Biochemist: The target is a fascin domain-containing protein from Xylariales: MDNPWENEDNASIASPDTAAVYTPIHTTEQHVPSRDDPSGARDSVGSAPVPGGTYMIRHQASGNMLSLEQGQLKLRSSPQSGNHWNCIQNHGYFGFIETVSGNFLGRDGNYGFRAEARLHLLREWFIVTRAGDEGYHLQSPHWFSLRWVGIGEDGQTLIDVASIDHAALWKFVEL

The starting nanobody, numbered sequentially rather than by an antibody scheme, is: DVQLVESGGGLVQPGGSLRLSCAASESIIVFIAMAWYRQGPGEQRELVAVINDEGNTKYADSVKGRFTISRDNAKNMVYLLMSNLRPEDTAVYYCNRFFLGPWGQGTQVTVSS

Predicted structure:
């Protein structure tokens, strides 16, 4: 049984100044988008994901799609499979399930991400935050902080970053 | 949706103790991480303590050794036992799901001689 509280990197976050750890500008704006959103003129960035929908998750800077290929989570320019993600929401947290494998996107416990879990537990919890007209950030709650999904130096792998300055921007392309 | 109601605040002298309670309308909270936050006068809301669904806990450094978060799943309750209170603990205290809104009204704790 997978225990999401088995977390090897809590020490790096466990002793921050509490005022500095979670005073983010956007922590209260986890929005479940709808077709009734009055900002419909903003369709160039796409809508936020709606629970029940299926999406491709595009990295805005590269145009590449988040894909699960043979168990490996990578950004790909022309994926044939592994790039469709069902969006769910449990207890206020988003989850993303790759449609072929049935695996949840989640933290791998080593400053990275994987899609290997079958349940929507702490490591598979996401907060989706609109970044103006530029797209969306993905955040993963991690003890006393929110961390962002970013892109590693290889341009292909997902990494967990502590600063919004290094966060990736995403678009959810509805299928 | 789950309703969360905070209670147990009040006026207390420095060094005193209070127990805050968070009552949930549904048993759903037993499956998720719950947290206490506080917001002092003119300050931003800060995380004080978190407890996961297995009972593991973590605390802000400012309250370690003085505060204890606990849960009673049979009663759908989360508690914050505050001991050795200091004037800087004066705040409105909120209970919620870990890093999620919206927020309730909270319960005021005032530590003053």
């Amino acid at each position: 049984m997978d225990n999401p509280w088995e977390n090897e990197d809590n020490a790096s976050i466990a002793s921050p100044d509490t005022a500095a750890v979670y005073t983010p500008i956007h922590t209260t704006e986890q929005h479940v988008p709808s077709r009734d959103d009055p900002s419909g003129a903003r369709d160039s960035v796409g809508s936020a994901p709606v629970p029940g929908g299926t999406y491709m998750i595009r990295h805005q800077a590269s145009g590449n799609m988040l894909s699960l290929e043979q168990g490996q989570l990578k950004l790909r320019s022309s994926p044939q499979s592994g790039n469709h993600w069902n969006c769910i929401q449990n207890h206020g947290y988003f989850g993303f399930i790759e449609t072929v494998s049935g695996n949840f996107l989640g933290r791998d416990g080593n400053y990275g991400f994987r899609a290997e879990a079958r349940l929507h537990l702490l490591r598979e919890w996401f907060i989706v935050t609109r970044a103006g007209d530029e797209g969306y950030h993905l955040q993963s709650p991690h003890w006393f902080s929110l961390r962002w999904v970013g892109i590693g130096e290889d341009g292909q792998t997902l990494i967990d970053v502590a600063s919004i300055d290094h966060a990736a921007l995403w678009k959810f392309v509805e299928l | 949706d789950v309703q969360l109601v905070e209670s147990g605040g009040g006026l207390v002298q420095p060094g005193g103790s209070l127990r805050l309670s968070c009552a949930a309308s549904e048993s759903i909270i037993v499956f998720i991480a719950m947290a206490w936050y506080r917001q002092g006068p003119g300050e931003q809301r800060e995380l004080v303590a978190v407890i996961n669904d297995e009972g593991n806990t973590k605390y802000a450094d400012s309250v370690k050794g003085r505060f204890t978060i606990s849960r009673d799943n049979a009663k759908n309750m989360v508690y914050l036992l505050m001991s050795n209170l200091r004037p800087e603990d004066t705040a409105v205290y909120y209970c919620n799901r870990f890093f999620l809104g919206p927020w309730g009204q909270g319960t005021q704790v005032t530590v003053s001689s």

Structural biologist: All structures and shifts in binding here are computed, and none is confirmed by measurement.

Biochemist: What happens with T57I in the binder's CDR2 and R97M in its CDR3?

Structural biologist: The variant is predicted to bind worse than the start. Both replacements trade polar side chains for nonpolar ones, but neither design is placed reliably on the target, so contacts offer no explanation.

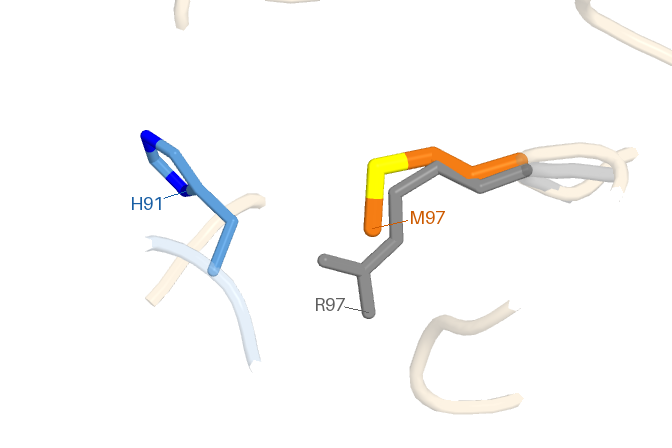
R97M near the target's His91, with the old binder overlaid on the new pose, the old side chain gray, the new one orange and target residues blue. Here and below, any dashes link polar atoms that lie close in one sampled model; the description keeps to bonds found in a majority of the models.

Biochemist: How about F31N in CDR1?

Structural biologist: That is expected to hurt. An aromatic ring becomes a small amide, and the binding position remains uncertain.

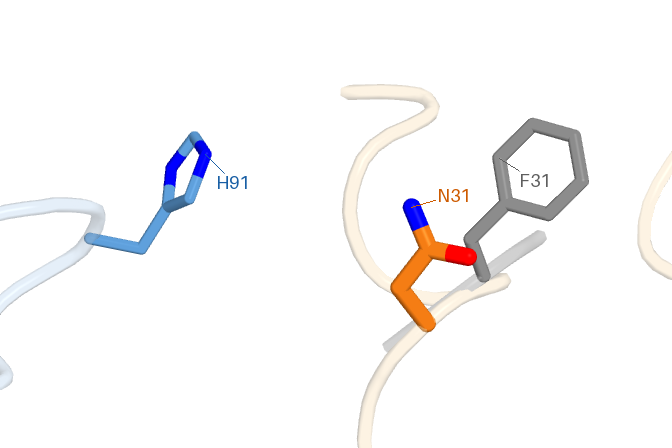
F31N near the target's His91.

Biochemist: And F99I in CDR3?

Structural biologist: It is less likely to bind, by the model. Isoleucine is hydrophobic but shorter and branched, and again there is no dependable pose to interpret. The start remains the running best.

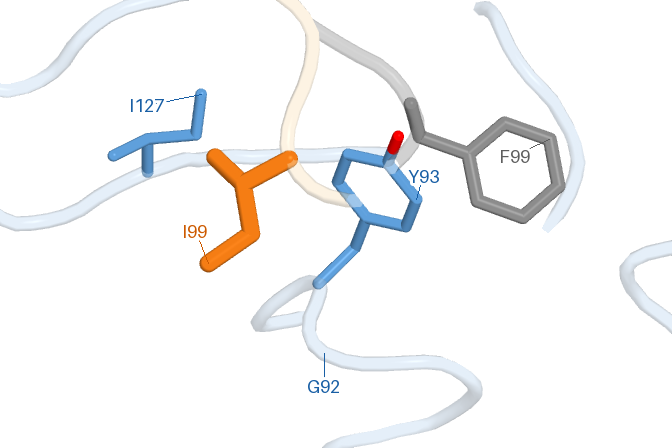
F99I with the target's Gly92, Tyr93 and Ile127.

Biochemist: What about F31L in CDR1 with N52L in CDR2?

Structural biologist: This variant is predicted to bind far better and becomes the running best. A credible pose now appears, with Leu31 grazing the target's His91 and Leu52 resting against its Trp143. Leucine plausibly suits that indole ring, but neither replacement is tested alone, so they share the credit.

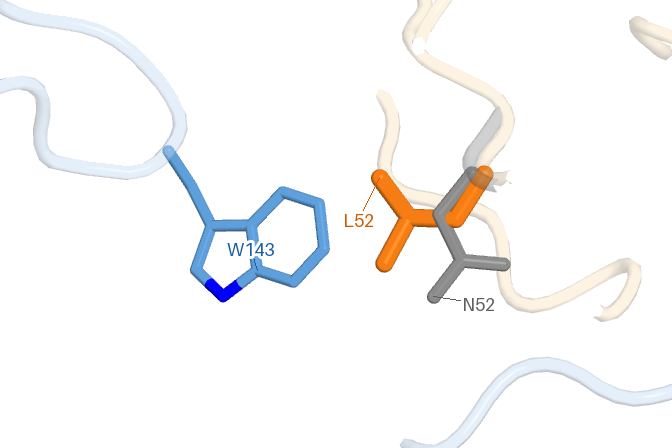
N52L beside the target's Trp143.

Biochemist: With both leucines kept, what does F98N in CDR3 do?

Structural biologist: It is expected to hurt badly. Phe98 hydrogen-bonds through its backbone to the target's Tyr93 and lies against Leu122 and Trp143. With asparagine the pose becomes unreliable, perhaps because an amide fits poorly among nonpolar neighbors.

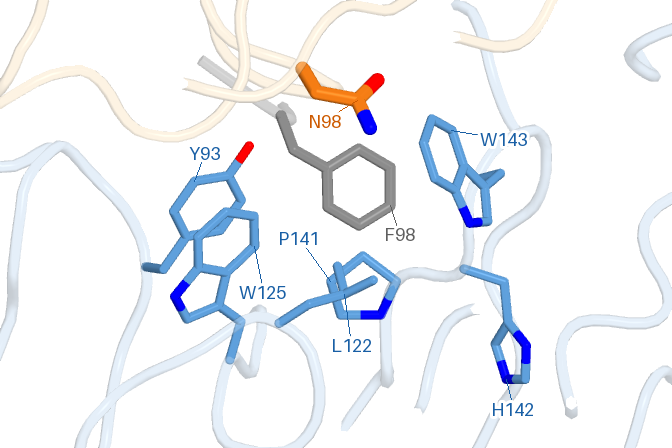
F98N with the target's Tyr93, Leu122 and Trp143.

Biochemist: And A33I in CDR1 together with F98Q?

Structural biologist: The pair is far less likely to bind, by the model. Ala33 touches the target's Trp125, where isoleucine may be too bulky, while glutamine again makes position 98 polar. No trustworthy pose remains, and either replacement could be responsible.

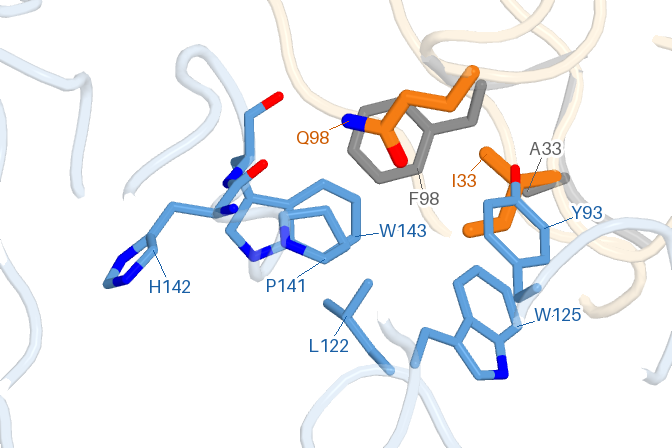
F98Q and A33I, overlaid on the earlier pose, with the target's Tyr93, Leu122, Trp125 and Trp143.

Biochemist: What comes of R97W in CDR3?

Structural biologist: Predicted binding is worse. Arg97 brushes the target's His91 and Tyr93, whereas tryptophan only skims Tyr93. The binder shifts, and its Val30 loses a backbone hydrogen bond to His91. The rigid ring seems to add bulk without finding a useful partner.

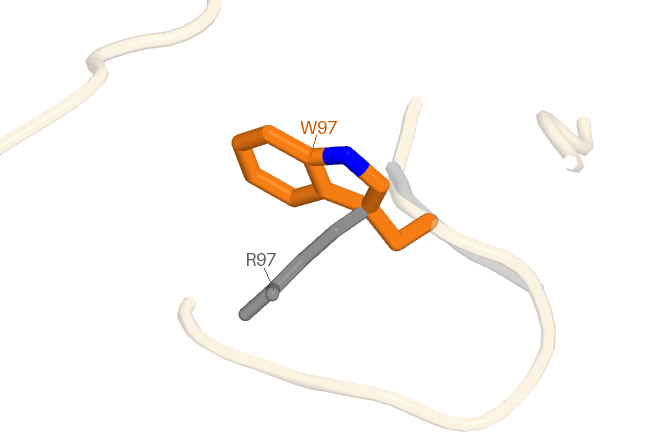
R97W, with no target residue near enough to be drawn.

Biochemist: How does F99S fare?

Structural biologist: It is predicted to bind far worse. Phe99 nestles among the target's Tyr22, Pro141, Phe144, Ser145 and Leu146. Small, polar serine presumably cannot cover that largely hydrophobic patch, and the model no longer places the binder with confidence.

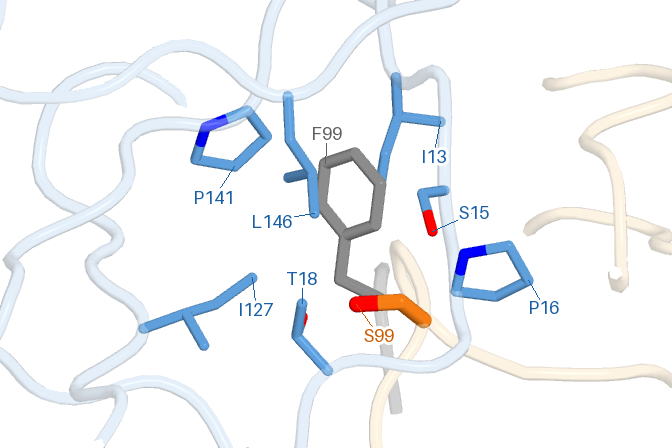
F99S with the target's Ile127, Pro141 and Leu146.

Biochemist: And F99M?

Structural biologist: Predicted binding is about the same, so the running best keeps phenylalanine. The pose moves and the target's Tyr22 drops out of contact, but methionine still reaches Pro141, Phe144, Ser145 and Leu146. A long nonpolar chain can apparently stand in for the ring.

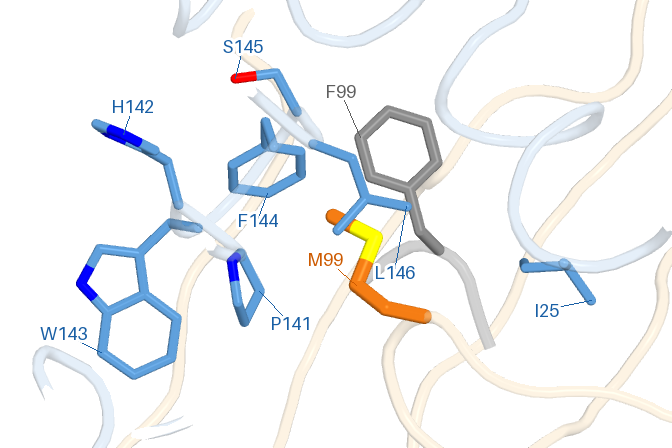
F99M with the target's Pro141, Phe144, Ser145 and Leu146.

Biochemist: Next door in CDR3, what about L100F?

Structural biologist: The model makes it far less likely to bind. Leu100 fits against the target's Gly92, Tyr93 and Ile127, while phenylalanine leaves the placement in doubt. Both are hydrophobic, so the ring's size or shape is the probable obstacle.

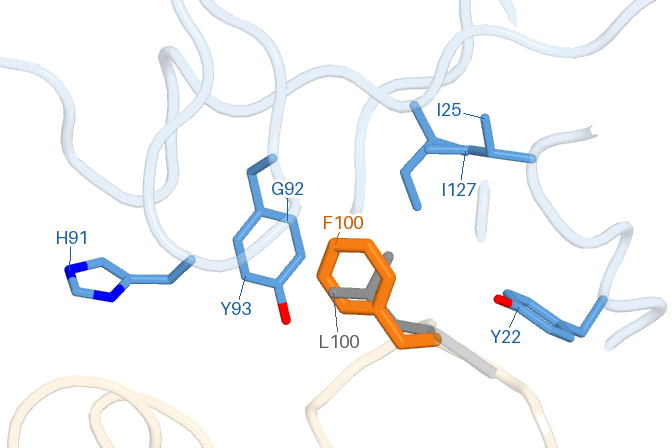
L100F, overlaid on the earlier pose, with the target's Gly92, Tyr93 and Ile127.

Biochemist: What does V50L do in CDR2?

Structural biologist: It is expected to hurt, and valine stays. Val50 contacts the target's Trp143, but leucine meets Phe144 instead. The pose shifts, and the binder's Phe98 also parts from Trp143. The longer side chain may disturb how the binder seats against those rings.

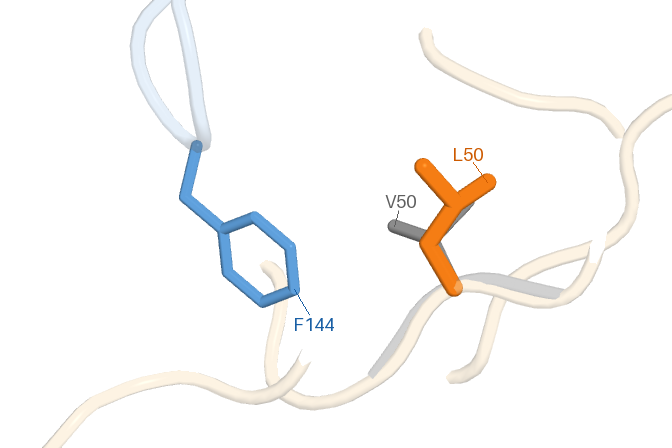
V50L beside the target's Phe144.

Biochemist: And Y59I, also in CDR2?

Structural biologist: This one is predicted to bind better and becomes the running best. An aromatic side chain gives way to a compact aliphatic one, yet both make only glancing contact with the target's Phe144. The contacts do not account for the gain.

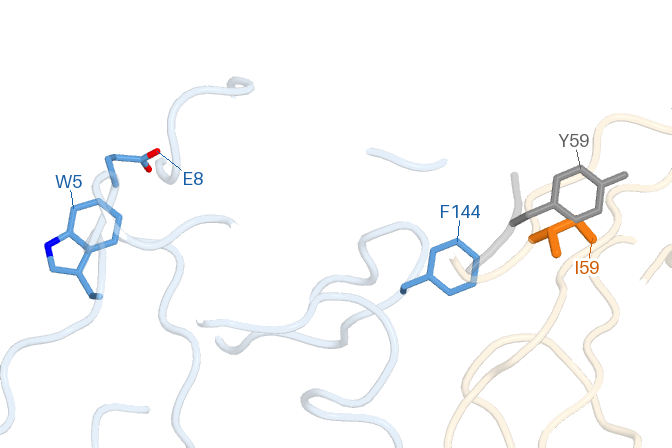
Y59I with the target's Trp5, Glu8 and Phe144.

Biochemist: With Ile59 carried forward, how do V30N in CDR1 and G101Y in CDR3 fare?

Structural biologist: The variant is about as likely to bind, by the model, and neither replacement is kept. Asn30 retains valine's backbone hydrogen bond to the target's His91, which needs no particular side chain. Gly101 grazes the target's Pro24, while tyrosine leans on its Gln30. That new contact brings no net benefit in this pairing.

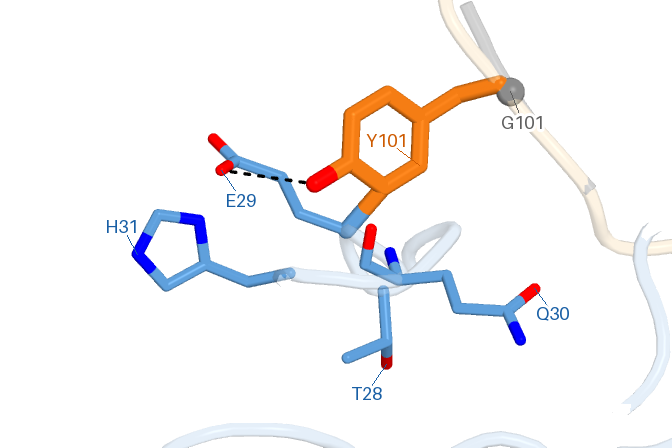
G101Y with the target's Thr28, Glu29, Gln30 and His31.

Biochemist: What about F99S now that Ile59 is present?

Structural biologist: Again it is expected to hurt greatly. Phe99 here touches the target's Pro141, Phe144, Ser145 and Leu146, and with serine no reliable pose survives. The need for nonpolar bulk appears to hold in both backgrounds.

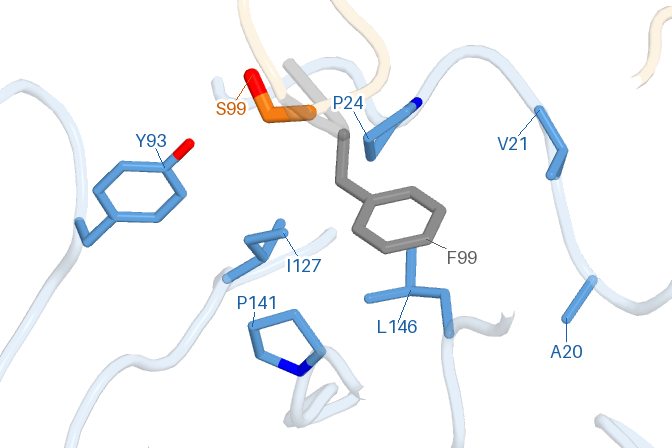
F99S, overlaid on the earlier pose, with the target's Tyr93, Ile127, Pro141 and Leu146.

Biochemist: And F99V?

Structural biologist: It is predicted to bind far worse. Valine keeps the target's Pro141 and Leu146 and picks up Tyr22 and Tyr93, but loses Phe144 and Ser145. The binder's Leu100 also comes away from the target's Ile127. Since methionine is tolerated and isoleucine is unfavorable in the starting design, I infer that this position needs reach as well as hydrophobicity.

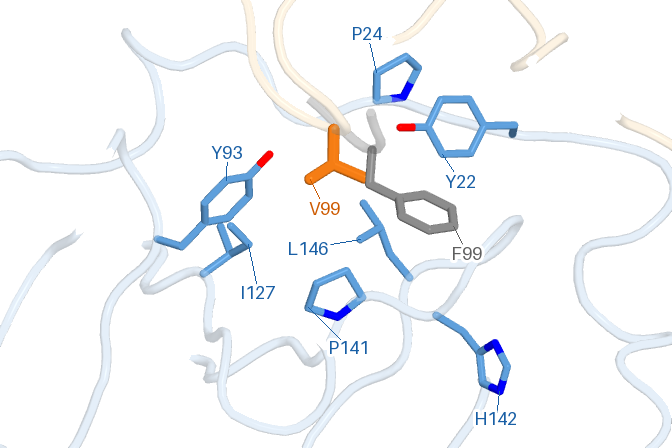
F99V with the target's Tyr22, Tyr93, Pro141 and Leu146.

Biochemist: What does F98L do?

Structural biologist: It is far more likely to bind, by the model, and becomes the running best. Leucine preserves the backbone hydrogen bond to the target's Tyr93 and contacts Trp5, where phenylalanine met Trp143. As the pose shifts, the binder's Val30 exchanges its backbone hydrogen bond to the target's His91 for close packing, and Leu31 settles against that histidine too. The binder's Ile32 moves from the target's His91 to Leu122. A smaller side chain that stays nonpolar, unlike asparagine or glutamine, may let CDR1 and CDR3 seat better together.

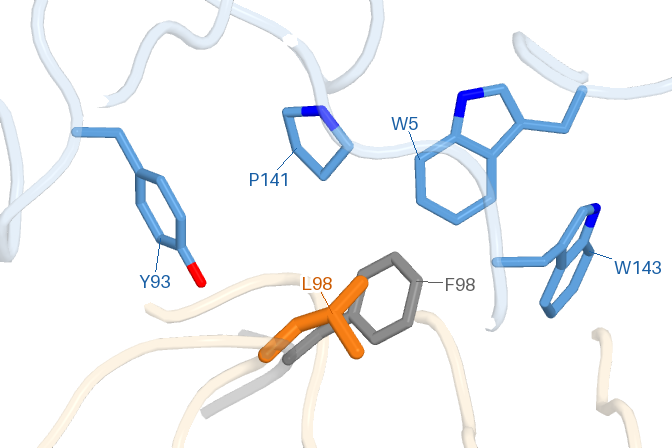
F98L with the target's Trp5, Tyr93, Pro141 and Trp143.

Biochemist: Which design comes out best overall?

Structural biologist: The one carrying F31L, N52L, Y59I and F98L: DVQLVESGGGLVQPGGSLRLSCAASESIIVLIAMAWYRQGPGEQRELVAVILDEGNTKIADSVKGRFTISRDNAKNMVYLLMSNLRPEDTAVYYCNRLFLGPWGQGTQVTVSS

It is predicted to bind far better than the start, with a confidently modelled interface.

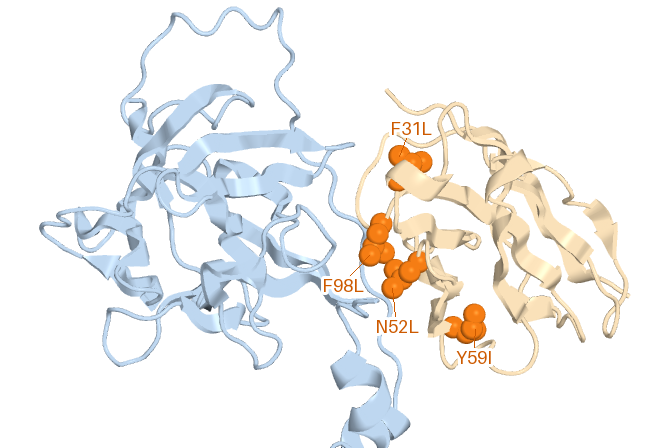
The final complex, with the target pale blue, the binder pale orange and side chains that differ from the start shown as orange spheres.

Biochemist: So what does this target want from a binder?

Structural biologist: The predictions favor nonpolar side chains of well-matched size against an aromatic-rich surface. In CDR3, they favor leucine at 98, touching the target's Trp5 and bonding through its backbone to Tyr93. Position 99 suits phenylalanine, or comparably methionine, across the target's Pro141, Phe144, Ser145 and Leu146. Position 100 suits leucine against the target's Gly92, Tyr93 and Ile127.

In CDR2, the binder's Leu52 meets the target's Trp5, Leu122 and Trp143, while Val50 and Lys58 lie against its Trp143 and Phe144. The binder's framework residues Leu47 and Ala60 also touch Phe144, and isoleucine is favored at 59 for reasons that remain unclear.

In CDR1, Val30 and Leu31 sit against the target's His91, and Ile32 and Ala33 against its Trp125. His91 also provides polar anchoring, hydrogen-bonding to the binder's Glu26 and, through its own backbone, to the binder's Arg97.

The predictions argue against polar amides at binder position 98, short side chains at 99, phenylalanine at 100, leucine at 50 and tryptophan at 97. Extra hydrophobic bulk is not enough: they favor the shape that fits each site.